The target was a methyltransferase domain from Nocardia, and the binder was a nanobody. Its site lay across several helices and the neighboring loops and strands, mixing nonpolar side chains with some charged ones.

Target sequence: MPGARFQVADAVRLGADPAAAAELGAFDTIVDSALFHIFREDPGTRAAYVRSLHALCVPGGLVHVLALSDIDPGFGPRISDRLLRESFDAGWELEDLRPASYRGRVTPVVADQVAGLHVAENGTVETAAWLARVRRV

Starting nanobody: QVQLVESGGGLVRPGGSLRLSCAASGSTSGIVMTGWYRQAPGKQRELVARIYFLGLTSYADSVKGRFTISRDNAKNAVYLQMNSLKPEDTAVYYCNALDKDYAWARYWGQGTQVTVSS

In silico complex, binder last:
Amino acid sequence: MPGARFQVADAVRLGADPAAAAELGAFDTIVDSALFHIFREDPGTRAAYVRSLHALCVPGGLVHVLALSDIDPGFGPRISDRLLRESFDAGWELEDLRPASYRGRVTPVVADQVAGLHVAENGTVETAAWLARVRRV
Amino acid sequence: QVQLVESGGGLVRPGGSLRLSCAASGSTSGIVMTGWYRQAPGKQRELVARIYFLGLTSYADSVKGRFTISRDNAKNAVYLQMNSLKPEDTAVYYCNALDKDYAWARYWGQGTQVTVSS
């Protein structure tokens, strides 16, 4: 994409490393597209990741999170809305949290992990997701 | 798809060391997390250590300072170095990977037995 910068960074360590966070810069808007939920069962790493988001987001800036939801049967590391509320607590204001959907690709090898879900003709399934908007305070 | 094969288990005396290997084959580019879990007889499977795609690691409290997880990207392998082993570490150890490219599927290896006894 013209005008885009692509950079590898340690998203979990940035909040504890001011020099690394300063090298990346500060942003008005951050989009977490299906990353947050991988820390479902790792509270320490999850907290470190959220601290990194806080360091990268300017005061008054926004973070948008798309994460798999446990509201319905689905696939992947599905999380509760409570986990989102608890994770973005001090230093954040949750402005919106709504249901959304996530589309995944299915092969025969993983078909049993999506049993009971409708597989579309193009080999995809949808599962429930959360779409959250949090404001850095 | 991804296949995981563990190796390196065995019988060791208390205080000894073992190094487990988890070799991954297939389409591995979507793996965002690889972890080691263990299950002792009659117990639930529990997390031991994780390594995330960017190299960050986390450990169960019971193994911190004794176990080290690492990755060799050239060999598509993840390792668990287990030092200062205790009888309580006796279990079947399983490798697990989370694959974002295939509906966030989790893949498990077959397990490798670790026995710590006199």

All structures and outcomes here were predicted by a model, and experiments might show something different. Residues are numbered sequentially along each chain, not by an antibody scheme.

At the start, the nanobody's CDR2 lay against target L35, I38 and F39 and made polar contacts with E41 and D42, while CDR3 reached target F75, P77 and the stretch from R105 to V110. Every swap below was made in the nanobody and compared with the parent sequence, meaning the best design up to that point.

R106L, in CDR3, ranked level with the parent sequence. The arginine had formed a backbone hydrogen bond with target Q113, whereas leucine made no lasting contact. That bond apparently contributed little, and the swap was not kept.

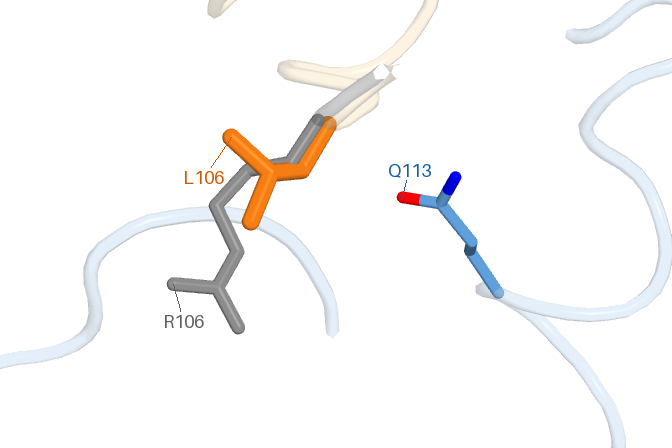
R106L near target Q113, with the old side chain in gray, the new one in orange and target residues in blue. Only one of the repeated predictions is pictured each time, with dashes for its possible hydrogen bonds; the text follows the consensus of the predictions, so the two can differ.

S58R, in CDR2, was a large predicted loss. Serine had hydrogen bonded to target D42, and with arginine the nanobody could not be placed reliably. A positive charge beside an aspartate looks attractive on paper, but the long side chain probably did not fit where a small hydroxyl had served.

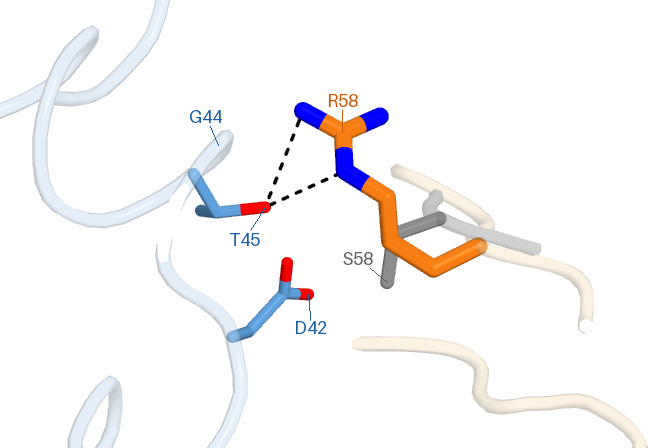
S58R with target D42, G44 and T45.

D101E, in CDR3, was computed to be favorable and became the parent sequence. Both acids only grazed target R105, so their own contacts did not explain the gain. Elsewhere, nanobody F53 picked up target I38, L56 picked up F39 and K100 picked up A34, while L56 lost R13 and L98 lost P77. The extra methylene may have let the loops settle a little differently.

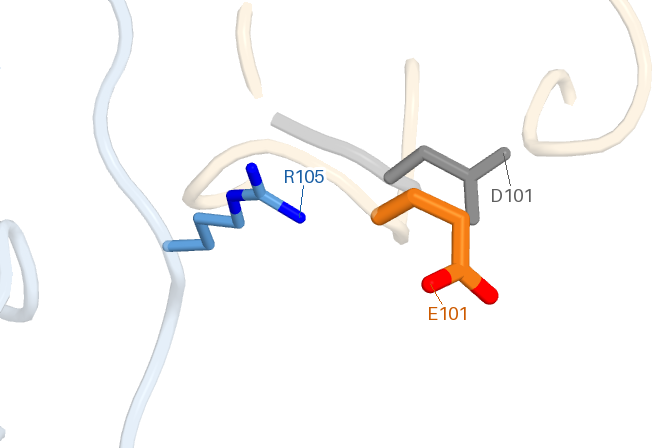
D101E beside target R105.

L54Y, in CDR2, ranked far worse. Leucine had rested against target A11, and the tyrosine variant had no dependable binding pose. A long, rigid ring with a polar tip may have been too much for this spot against the helix.

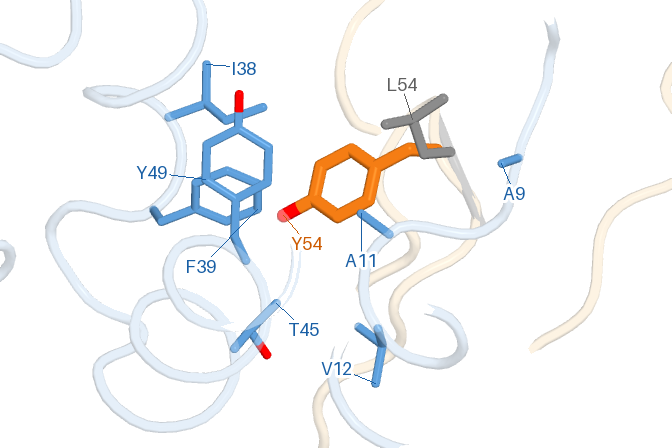
L54Y laid onto the earlier design's pose, with target residues including A11, V12, F39 and Y49.

Y52V, also in CDR2, was expected to reduce affinity sharply. Tyrosine had covered target I38, F39 and T45 and hydrogen bonded to D42, but valine left the model without a convincing complex. Although hydrophobic, valine was probably too short to span that patch.

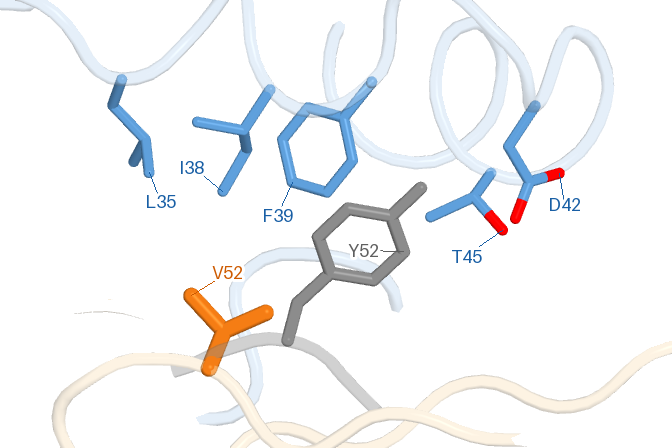
Y52V with target L35, I38, F39, D42 and T45.

R50Q, in CDR2, was inferior by the score. Arginine's salt bridge to target E41 gave way to a glancing contact between glutamine and D42. Nanobody K100 also lost target A34, and nanobody Y102 lost target R105. A neutral amide cannot form a salt bridge, which suggested that positive charge was useful opposite this acidic pair.

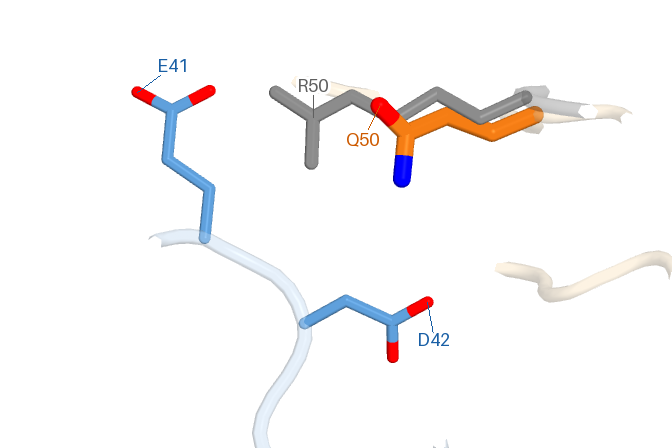
R50Q facing target E41 and D42.

Y102F, in the nanobody's CDR3, made no real difference to the ranking. Tyrosine had lain against target R105 and T107, and phenylalanine retained only T107. Neither the hydroxyl nor the R105 contact seemed important, and the parent sequence kept its tyrosine.

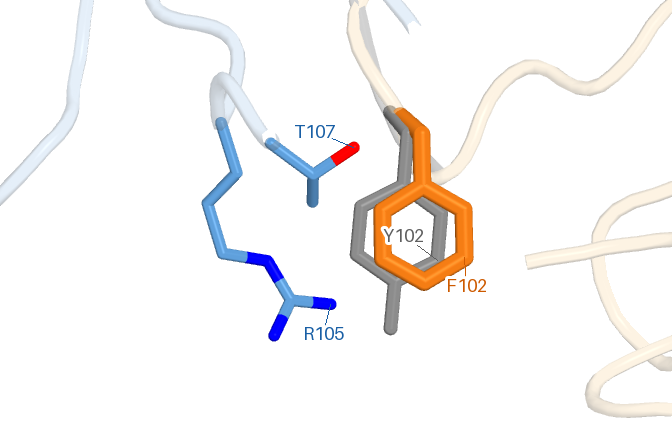
Nanobody Y102F with target R105 and T107.

Y52E was computed to be strongly unfavorable. In place of tyrosine's packing and hydrogen bond, glutamate yielded no trustworthy pose. It removed the ring from target I38 and F39 and would have put a negative charge near D42, both plausible reasons for the loss.

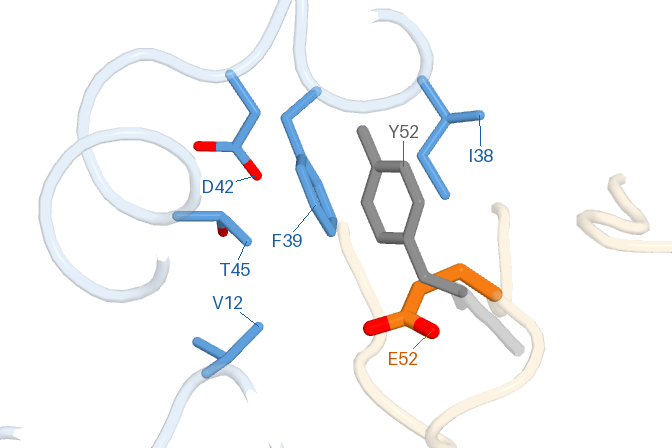
Y52E with target V12, I38, F39, D42 and T45.

W104I, in CDR3, ranked far below the parent sequence. Tryptophan had occupied a pocket formed by target A34, H37, I38, L68, F75, G76, P77 and Y102, and had hydrogen bonded to that target tyrosine. With isoleucine, the pose became uncertain. A short, branched side chain presumably could not reach the pocket walls as a flat ring did.

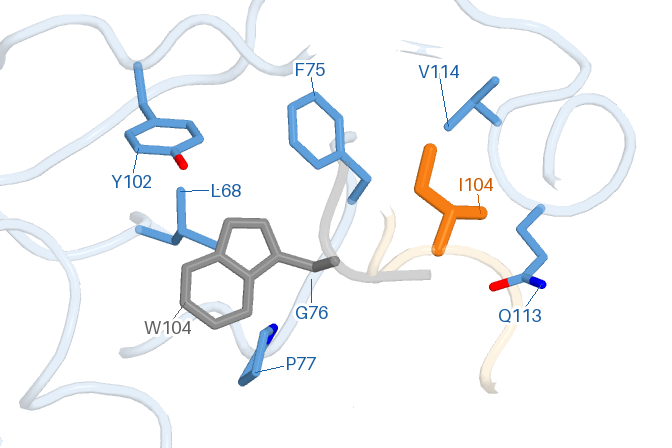
W104I laid onto the earlier design's pose, with target residues including L68, F75, P77 and Y102.

S58N was a predicted loss. Asparagine preserved the hydrogen bond to target D42 and added packing against it, while nanobody L56 lost target F39. Keeping the bond was therefore not enough. As with arginine, the extra bulk was a likely cause, here perhaps nudging CDR2 out of place.

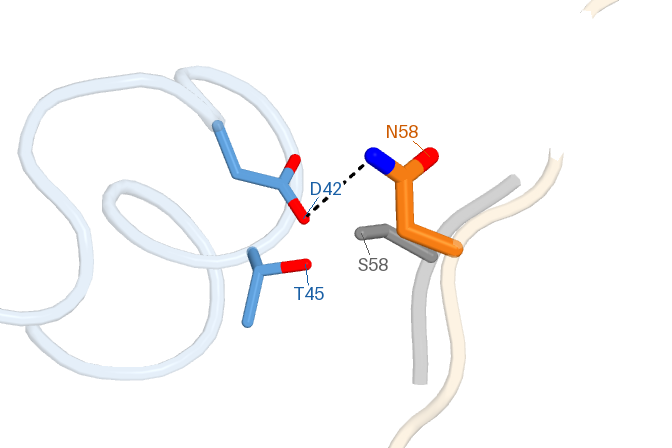
S58N with target D42 and T45.

W104F was expected to enhance affinity greatly, and it joined D101E in the parent sequence. Phenylalanine gave up the contact with target G76 and the hydrogen bond to target Y102, but still touched the rest of the pocket. Nanobody R50 switched its salt bridge from E41 to D42, Y52 added packing on D42, A105 moved from V110 to V109, and L56 lost F39. Taken with the isoleucine result, this suggested that the pocket favored an aromatic ring, and that the smaller ring let the whole interface seat better.

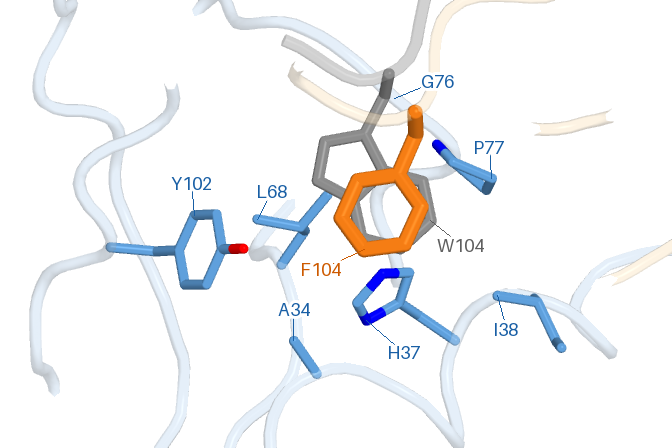
W104F among target A34, H37, I38, L68, G76, P77 and Y102.

Y52D was far inferior by the score. Aspartate touched only target F39, losing tyrosine's contacts with I38, D42 and T45. Nanobody Q1, V32 and M33 gained contacts with target V109, L35 and I38 respectively, while A105 lost V109. Like glutamate, aspartate probably suffered from offering an acid and no ring to a largely nonpolar patch bordered by D42.

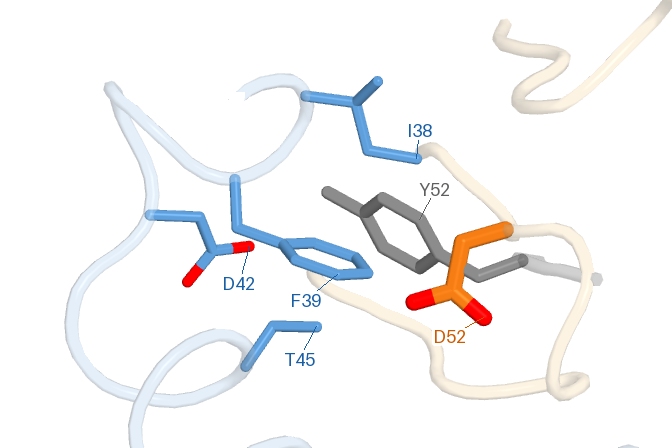
Y52D with target I38, F39, D42 and T45.

G55E, in CDR2, left the ranking essentially unchanged. Glycine had only brushed target G15, whereas glutamate rested on A16, and nanobody L56 regained F39. There seemed to be room for a side chain here, but the added contacts brought no predicted benefit and the swap was dropped.

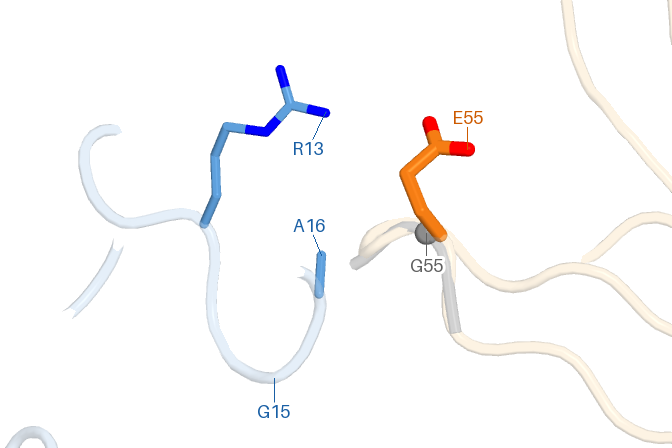
G55E near target R13, G15 and A16.

Y52W produced a large predicted loss. Tryptophan still lay on target I38, F39, D42 and T45, but made no hydrogen bond to D42. Nanobody L56 lost target Y49, A105 slid from V109 back to V110, Q1 touched V109, and R106 formed its backbone bond to Q113 again. Those distant changes suggested that the larger ring altered how the nanobody sat, so being aromatic was not sufficient.

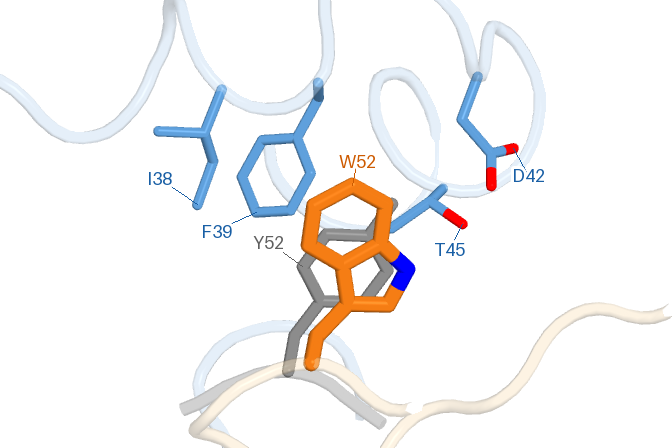
Y52W against target I38, F39, D42 and T45.

S58I was computed to be highly unfavorable. Isoleucine pressed against target D42 without serine's hydrogen bond. Nanobody Q1 gained contacts with target T107 and V109, but L56 lost Y49, F104 lost F75 and A105 lost V109. A greasy group is a poor partner for a carboxylate, and since arginine and asparagine had also ranked worse, limited space was the likeliest common explanation.

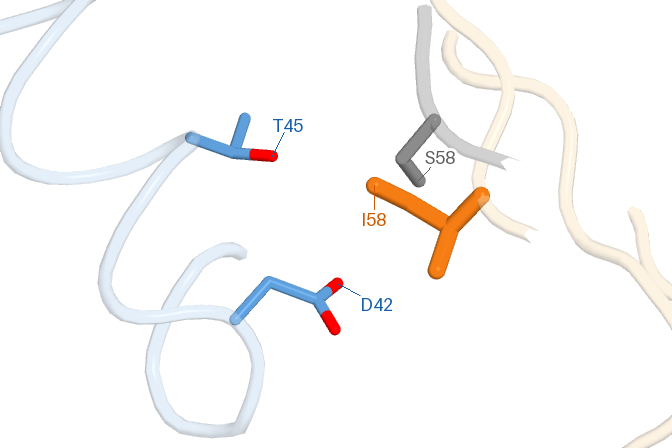
S58I with target D42 and T45.

V32P, in CDR1, ranked much worse. Valine had leaned on target I38, while proline held no stable contact and the nanobody shifted on the target. R50 lost its salt bridge to target D42, Y52 its packing on D42, and F53 its contact with L35. Proline restricts the backbone and lacks an amide hydrogen, so the loss may have reflected a reshaped loop as well as the missing valine contact.

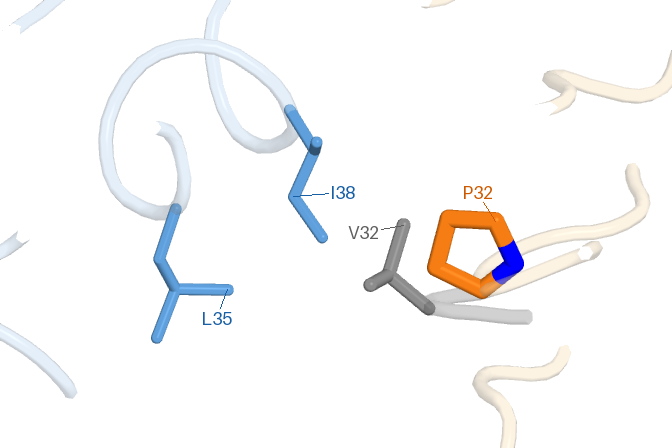
V32P near target L35 and I38.

Y52F was about even with the parent sequence by the score and was not adopted. Phenylalanine covered the same target I38, F39, D42 and T45, without the hydrogen bond to D42. Nanobody R50 gained a salt bridge to E41, L56 touched F39, and T57 made a backbone hydrogen bond to T45. The hydroxyl thus appeared dispensable, perhaps helped by those new contacts. This pointed to ring size and shape, more than the missing bond, as the trouble with tryptophan.

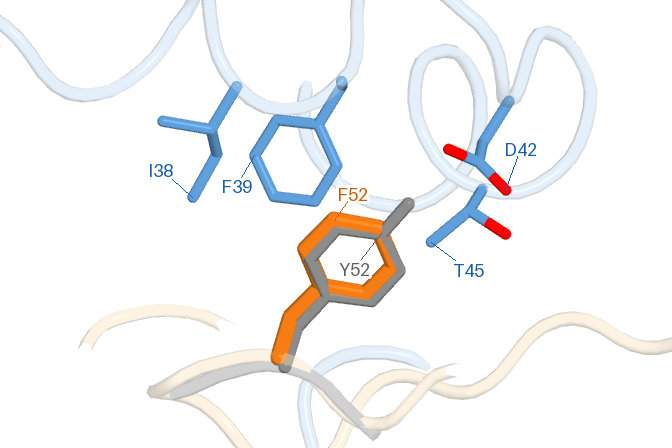
Y52F against target I38, F39, D42 and T45.

The best design overall was D101E/W104F, which ranked far better than the starting nanobody and had a confidently predicted interface.

Final sequence: QVQLVESGGGLVRPGGSLRLSCAASGSTSGIVMTGWYRQAPGKQRELVARIYFLGLTSYADSVKGRFTISRDNAKNAVYLQMNSLKPEDTAVYYCNALDKEYAFARYWGQGTQVTVSS

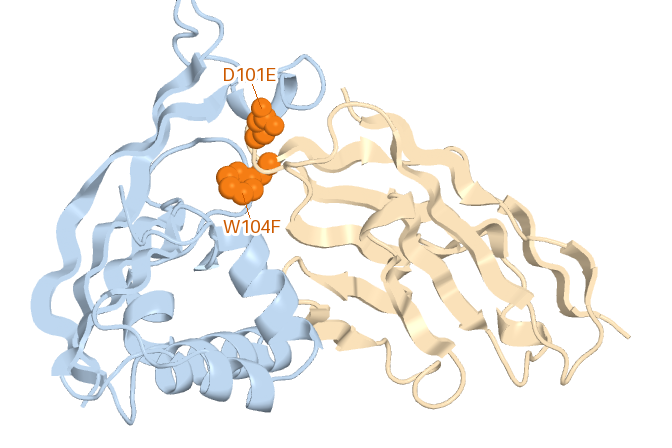
The whole final complex, with the target in pale blue, the nanobody in pale orange and the D101E/W104F side chains as orange spheres.

For this target, the predictions favored two six-membered aromatic rings on the nanobody, one on each side of the interface's shared contact, target I38. At position 104, phenylalanine best suited the pocket lined by target H37, L68, F75, P77 and Y102, well ahead of tryptophan, with isoleucine worse still. At position 52, either tyrosine or phenylalanine suited the patch around target F39 and T45. Neither ring needed its own hydrogen bond.

Opposite target E41 and D42, the predictions favored a positively charged arginine at nanobody position 50 and a small, polar serine at 58. They also supported keeping nanobody V32 against target I38 and L54 against the helix carrying A11, although each was tested with only one alternative. Glutamate was preferred to aspartate at 101, for reasons that remained unclear, while positions 55, 102 and 106 tolerated the swaps tried without improving.

The choices the predictions argued against were acids, valine or tryptophan at 52, side chains larger than serine at 58, a branched aliphatic residue at 104, tyrosine at 54, proline at 32 and loss of the charge at 50.